Side-chain substitutions in a minibinder against an HTH domain-containing protein

The target is an HTH domain-containing protein from Candidatus Thorarchaeota.

Target sequence: MELDEIKTKTERELRYRRGRSRNYPRFKKLLAKYKEVGEPMSLEDVEKYMGVTHHTLRGYAKDLNMKMIIFTDEEGNRWLAFKEYPK

Starting minibinder: QNSSSSSASRIKQLYRLARDMAEVSPKVLKELFGGDEGEVDVTFKEMLSIAEEYAPSEEYREQVEAIKSQ

Predicted starting complex, target first:
């Protein structure tokens, strides 16, 4: 029982590390592109590109000291932008 | 990257205008970009209303009106 719980936690940690290892560098490139262009990006497109939800993206952004901003347009489509946290 | 509709074009224009305004207007910065830490979630209508109310100059007000009339 306890050994099985330890195995389960380790497997979760390894999956998280593998996912972050693939996705975090990809997110950094996405953010660099965003900073260069300065335009909101389709949230749906970003989620498809990254393979994660905006909840995970928010975590990545926080790690880079970036505030994630979501805008809803007149048709109900959501757009993603970023701004540095005020310090 | 590329807009596919007029709504996409309008939200991009409004966002850019709001960012420019926030650099010279603490109220716009606070209302649109300084909400709850970790998340800002606003509609086009809310952004437009705040930009209109707190525009820091006539030039900015005219740009907000231009977006409204599109």
């Amino acid at each position: 029982m306890e050994l099985d719980e330890i195995k389960t936690k380790t497997e979760r940690e390894l999956r998280y590390r593998r996912g972050r290892s693939r996705n975090y560098p990809r997110f950094k490139k996405l953010l660099a592109k965003y900073k260069e262009v300065g335009e909101p990006m389709s949230l749906e497109d970003v989620e498809k590109y990254m393979g994660v939800t905006h909840h995970t993206l928010r975590g990545y952004a926080k790690d880079l000291n970036m505030k994630m901003i979501i805008f809803t347009d007149e048709e109900g489509n959501r757009w993603l932008a970023f701004k540095e946290y005020p310090k | 990257q590329n807009s596919s509709s007029s709504s996409a074009s309008r939200i991009k224009q409004l966002y850019r205008l709001a960012r420019d305004m926030a650099e010279v207007s603490p109220k716009v910065l606070k209302e649109l970009f300084g909400g709850d830490e970790g998340e800002v979630d606003v509609t086009f209508k809310e952004m437009l209303s705040i930009a209109e109310e707190y525009a820091p100059s006539e030039e900015y007000r005219e740009q907000v009106e231009a977006i409204k009339s599109q």

All structures and outcomes described here are computed, so statements about binding are predictions rather than measurements.

The first mutant combines Lys12→Glu and Asp36→Ser, with the starting design as the reference. Lys12, in the binder's first helix, forms a salt bridge with target Glu39 and rests against Pro40 and Trp79, while loop residue Asp36 only grazes target Lys67. The predicted outcome is a large loss of engagement. No reliable complex emerges. Placing a carboxylate opposite target Glu39 probably turns attraction into repulsion, although the serine may also contribute.

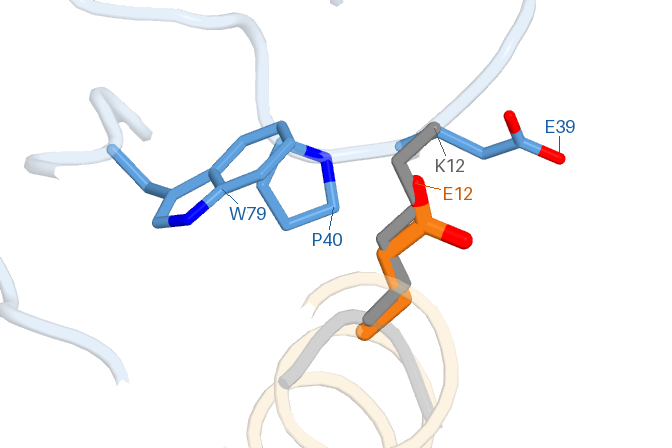
Lys12→Glu beside target Glu39, Pro40 and Trp79, with the old side chain in gray, the new one in orange and target residues in blue. The close-ups each come from a single predicted structure, whose polar contacts are dashed; some don't hold up in repeat predictions, and the text doesn't count them.

The next mutant carries Tyr15→Lys and Asp41→Leu. Tyr15, also in the first helix, hydrogen-bonds to target Tyr34 and lies against Pro40, Phe71 and Ala81; Asp41, on the binder's strand, touches target Ile70. The prediction flags a possible large drop in affinity, and the binder finds no dependable placement. A flexible, charged lysine is plausibly a poor replacement for a ring in such nonpolar surroundings, though its effect cannot be separated from that of the leucine.

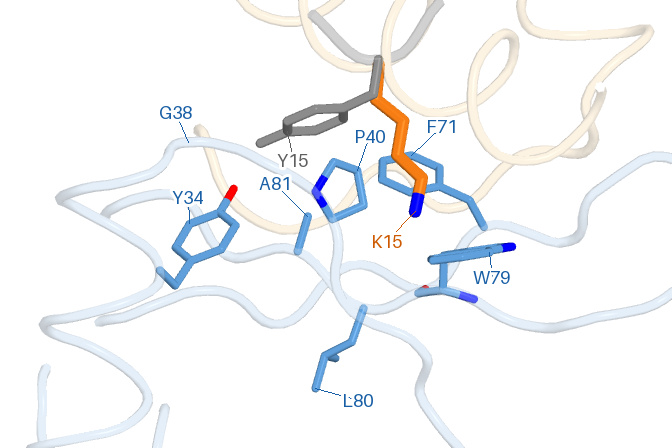
Tyr15→Lys, with the mutant laid onto the reference pose, near target Tyr34, Pro40, Phe71 and Ala81.

Arg10→Lys and Ile11→Tyr alter neighbors in the first helix. Arg10 pairs with target Glu74, and Ile11 nestles against target Phe71, Asp73 and Trp79. With both in place, predicted binding falls sharply. The modelled arrangement is too uncertain to yield contacts. Tyrosine may be too bulky for the space isoleucine fills, and lysine, though still positive, lacks arginine's reach and hydrogen-bonding geometry.

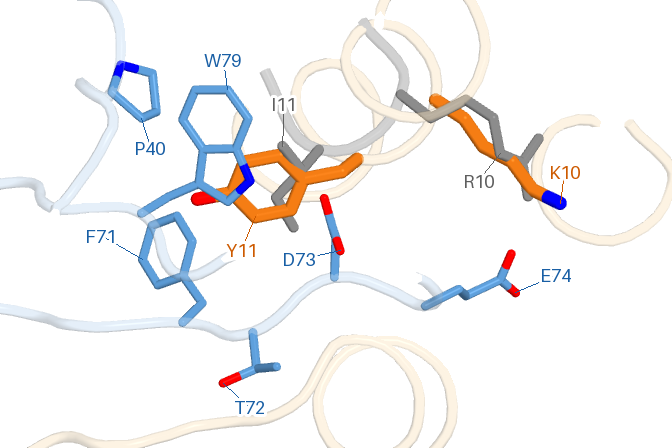
Arg10→Lys and Ile11→Tyr near target Phe71, Asp73, Glu74 and Trp79.

Arg10→Met is next paired with Glu37→Ala. The arginine supplies the salt bridge to target Glu74, whereas Glu37, in the binder's loop, merely brushes target Tyr85. The computed result is a severe loss, again without a credible docked structure. Methionine cannot form an ion pair, which makes position 10 the likelier cause, given how little Glu37 touches.

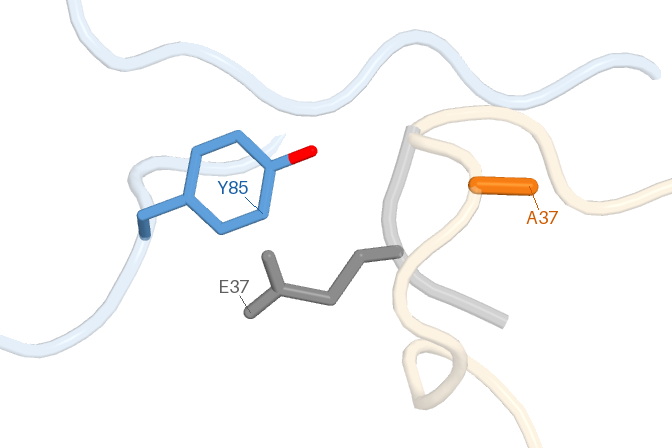
Glu37→Ala beside target Tyr85.

Two loop residues change in Glu37→Asp and Glu39→Ile. Glu37 lies at the edge of target Tyr85, and the binder's Glu39 leans on target Arg58 and forms a salt bridge with it. The pair registers as probably neutral for affinity. Asp37 gains a salt bridge to target Lys62 and a hydrogen bond to Tyr85, while Ile39 makes no lasting contact. Binder Val40 and Val42 also lose their packing against target Ile69 and Phe71, respectively. Gains and losses may cancel, and the reference stands.

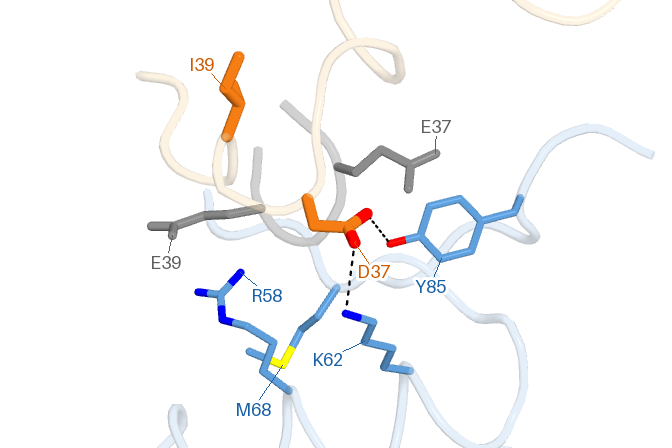
Glu37→Asp and Glu39→Ile near target Arg58, Lys62 and Tyr85.

Another mutant joins Arg10→Glu to Phe44→Ala. Arg10 is the partner of target Glu74; Phe44, in the third helix, covers target Asp73 and Glu74 and shares a backbone hydrogen bond with Thr72. With these substitutions, modelled binding falls steeply. Glu10 has no stable partner, and Ala44 keeps only the backbone bond. Binder Ser7 also parts from target Asp73 and Glu75, and Lys12 shifts from target Trp79 toward Glu39. An added negative charge and a missing ring probably both loosen the hold on this acidic stretch.

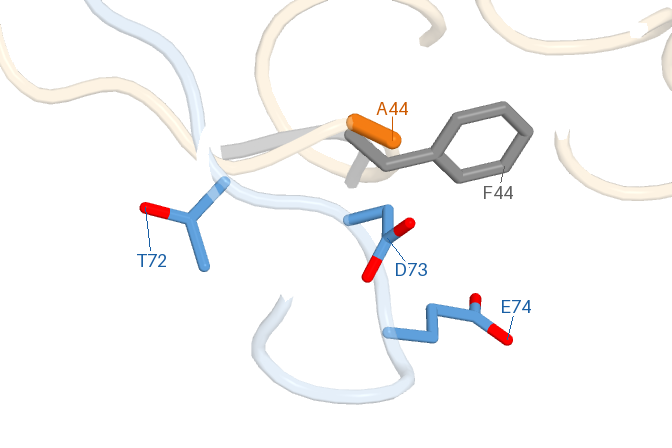
Phe44→Ala beside target Thr72, Asp73 and Glu74.

Ala8→Val and Phe33→Arg affect separate helices. Ala8 sits against target Trp79, and Phe33, in the second helix, against target Ile69 and Lys83. The expected effect on engagement is a large loss, with no trustworthy complex to inspect. Branched valine could crowd the tryptophan, while arginine would bring a positive charge beside Lys83 and remove an aromatic partner from Ile69. Either might suffice.

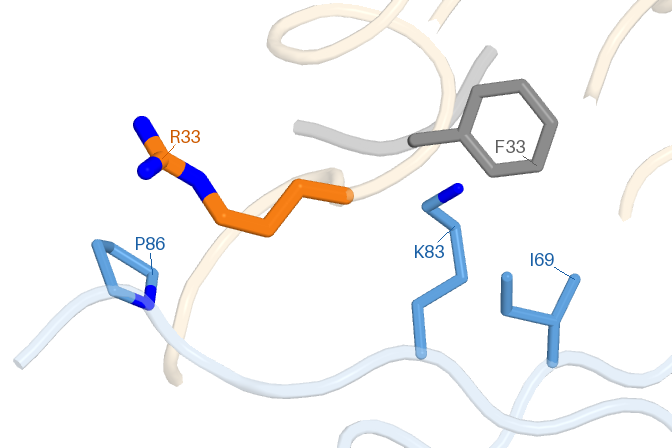
Phe33→Arg near target Ile69, Lys83 and Pro86.

Ser7→Arg and Ile11→Met both fall in the first helix, where Ser7 touches target Asp73 and Glu75 and Ile11 meets Phe71, Asp73 and Trp79. The prediction points to a possible loss of affinity. Arg7 forms a salt bridge with Glu75 but leaves Asp73, and Met11 retains Phe71 and Asp73 but not Trp79. Binder Val40 also slips off target Lys67. The new ion pair apparently fails to repay the lost packing.

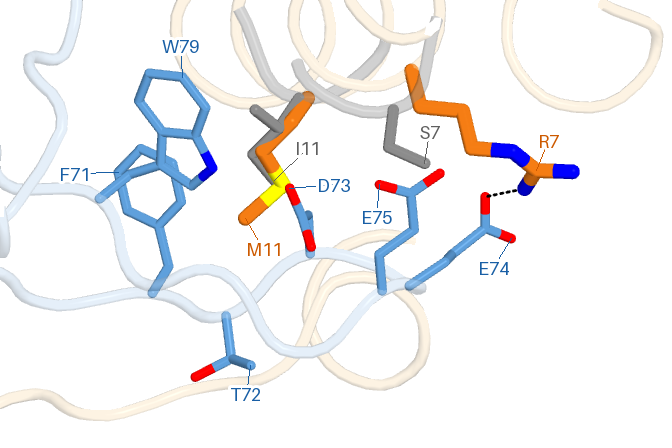
Ser7→Arg and Ile11→Met near target Phe71, Asp73, Glu75 and Trp79.

Glu37→Phe and Asp41→Gln replace the loop residue that skims target Tyr85 and the strand residue resting on target Ile70. With the two in place, predicted binding stays about level. Phe37 lies against target Lys62 and Tyr85 and hydrogen-bonds to the latter through its backbone, and binder Gly34 gains a backbone hydrogen bond to target Lys67. However, Gln41 scarcely reaches Ile70, and binder Val40 loses target Ile69. A richer loop interface may be offset by a looser strand.

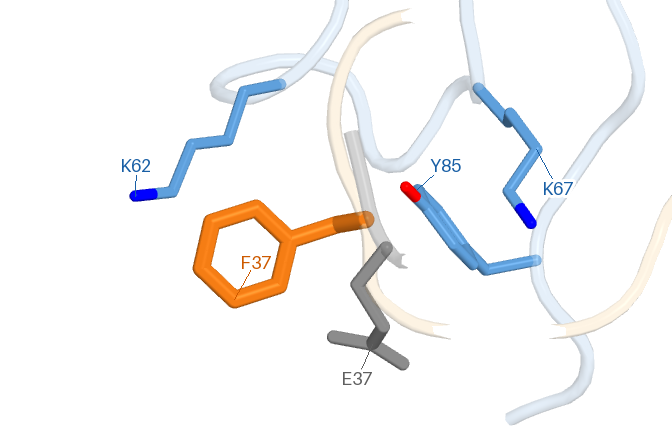
Glu37→Phe near target Lys62, Lys67 and Tyr85.

In the following mutant, Arg19→Trp accompanies Met47→Gly. Arg19, in the first helix, has no persistent target contact, while Met47, in the third, presses against target Phe71. The computed outcome is weaker engagement. Trp19 reaches target Lys83, but Gly47 touches nothing steadily, and binder Val42 loses Phe71 too. Uncovering that ring, perhaps together with glycine's tendency to destabilize helices, seems to outweigh the added contact.

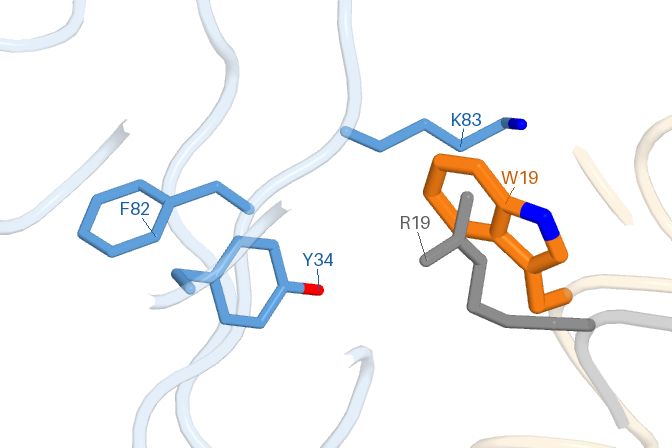
Arg19→Trp near target Tyr34, Phe82 and Lys83.

Ile11→Leu and Asp41→His revisit the helix position facing target Phe71, Asp73 and Trp79 and the strand position facing target Ile70. The prediction flags a possible gain in affinity. Leu11 keeps the partners of isoleucine and adds target Pro40, while His41 remains against Ile70. Leucine may fit this hollow better and is more at home in a helix, and histidine may suit a nonpolar neighbor better than aspartate does. Neither can be credited alone. Both are carried forward, and this mutant becomes the reference.

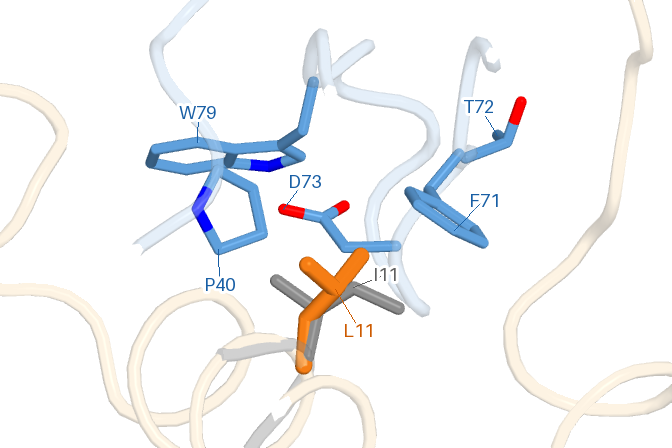
Ile11→Leu among target Pro40, Phe71, Asp73 and Trp79.

Glu37→Ile and His41→Trp are made in this new reference, where the backbone of Glu37 hydrogen-bonds to target Tyr85 and His41 lies on target Ile70. With them in place, expected binding drops heavily, and no convincing pose remains. Tryptophan may be too large for the strand position, or a β-branched isoleucine may distort the loop. Lost charge at position 37 is a less likely explanation, since the mutant with phenylalanine there holds level.

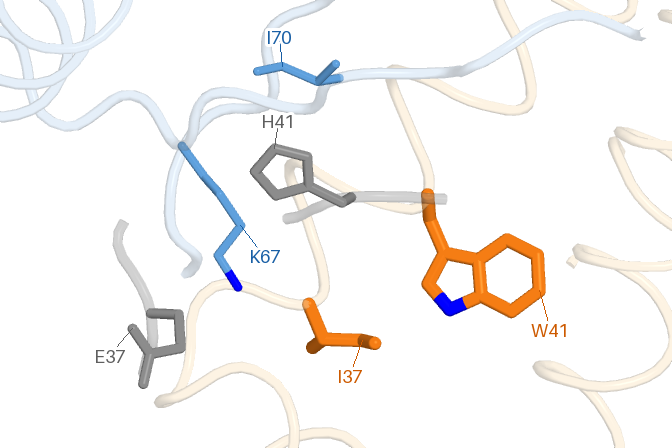
Glu37→Ile and His41→Trp, with the mutant laid onto the reference pose, near target Lys67 and Ile70.

Asn2→Leu is combined with Phe44→Tyr. Asn2, near the binder's amino terminus, has no regular partner, and Phe44 lies over target Asp73 and Glu74 with its backbone bonded to Thr72. The predicted outcome is essentially unchanged engagement. Leu2 likewise stays free of the target, and Tyr44 reproduces the contacts of phenylalanine, suggesting that the ring matters and the hydroxyl adds little. Neither substitution is retained.

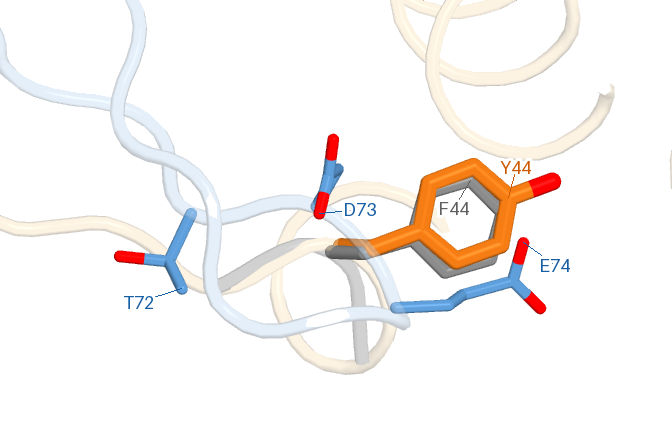
Phe44→Tyr beside target Thr72, Asp73 and Glu74.

Leu29→Phe and Phe44→His follow. Leu29, in the second helix, makes only glancing contact with target Lys83, while Phe44 meets target Thr72, Asp73 and Glu74. Here the modelling signals a possible decline in affinity. Phe29 settles against Lys83 and His44 keeps the same partners, so the contacts do not explain the result. A smaller, more polar ring at position 44, or crowding within the binder at position 29, could be responsible.

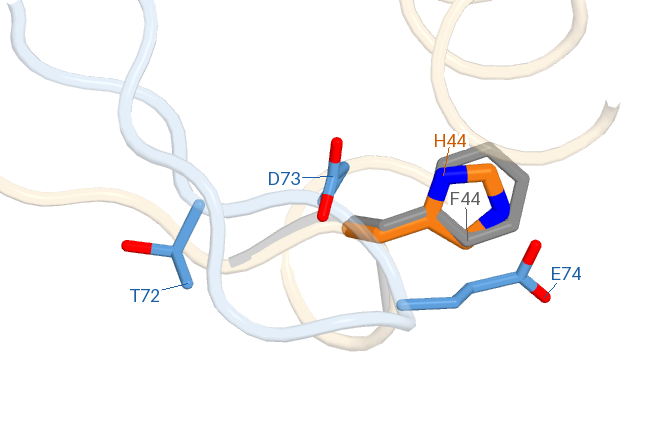
Phe44→His beside target Thr72, Asp73 and Glu74.

Asn2→Thr and Gly35→Pro change the unengaged terminal position and a loop glycine whose backbone hydrogen-bonds to target Lys67. With this pair, computed binding holds roughly steady. Thr2 finds no consistent partner, and Pro35 gives up the hydrogen bond and instead touches target Tyr85. The loop appears able to trade one modest contact for another, and the reference is unchanged.

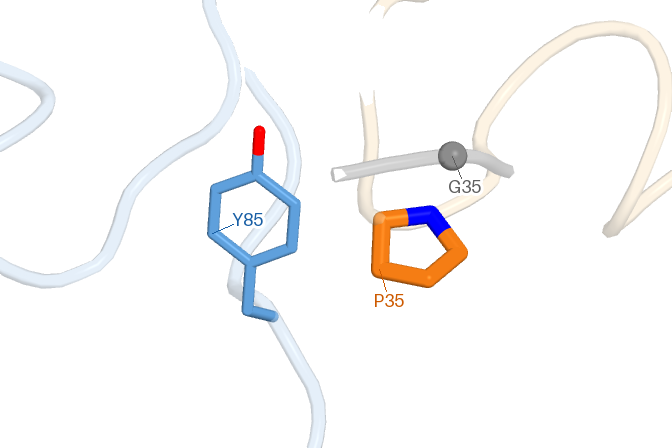
Gly35→Pro beside target Tyr85, with the reference binder laid onto the new pose.

Ser7→Ala and Tyr15→Phe each remove a hydroxyl from the first helix. Ser7 touches target Asp73 and Glu75; Tyr15 hydrogen-bonds to target Tyr34 and rests on Pro40, Phe71 and Ala81. The predicted outcome is improved engagement. Ala7 and Phe15 preserve this packing, and the bond to Tyr34 disappears, so it seems dispensable. Alanine may stabilize the helix, and phenylalanine may be easier to bury, though their contributions are not separated. Both substitutions are kept.

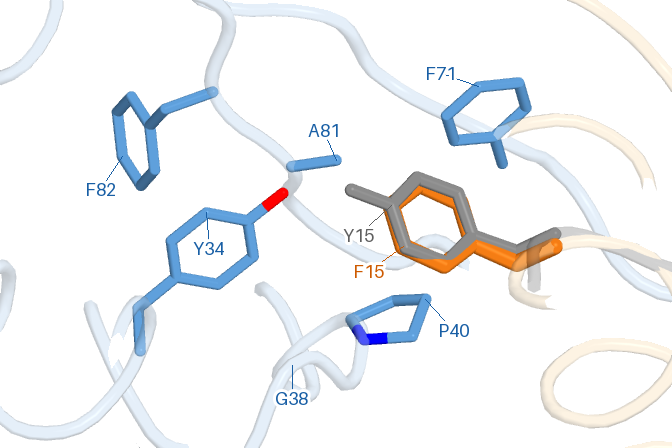
Tyr15→Phe among target Tyr34, Pro40, Phe71 and Ala81.

This last mutant is the best design overall. It differs from the start by Ser7→Ala, Ile11→Leu, Tyr15→Phe and Asp41→His, has a confidently modelled interface, and is predicted to bind far better.

Final minibinder: QNSSSSAASRLKQLFRLARDMAEVSPKVLKELFGGDEGEVHVTFKEMLSIAEEYAPSEEYREQVEAIKSQ

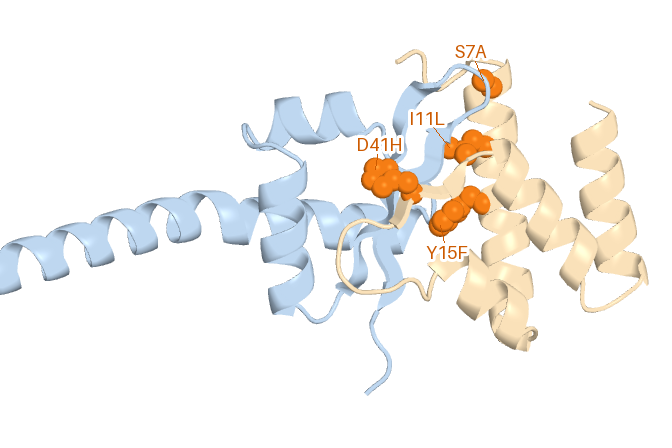
The whole final complex, with the target in pale blue, the binder in pale orange and the side chains that differ from the start as orange spheres.

The predictions favor a binder that covers the target's nonpolar patch of Pro40, Phe71, Trp79 and Ala81 with closely fitting side chains: alanine at binder position 8, leucine at 11, phenylalanine at 15 and methionine at 47, with Phe33 against target Ile69 and Lys83. Binder Val40 and Val42 pair through their backbones with target Ile70 and Thr72, and histidine suits position 41 between them. Around this core, the favored design presents Arg10 to target Glu74, Lys12 and Arg16 to target Glu39, and its own Glu39 to target Arg58. Along target Asp73 to Glu75, it uses a small residue at position 7 and phenylalanine at 44, where tyrosine also appears acceptable.

Because the substitutions come in pairs, the cautions remain inferences. The predictions disfavor replacing Arg10, putting acidic residues opposite the target's glutamates, introducing charge at binder positions 15 or 33, adding bulk at 8 or 11, placing leucine or tryptophan at 41, and stripping the side chains from 44 or 47. Extra peripheral contacts bring no net predicted gain in these mutants, whereas conservative changes that preserve the central packing do.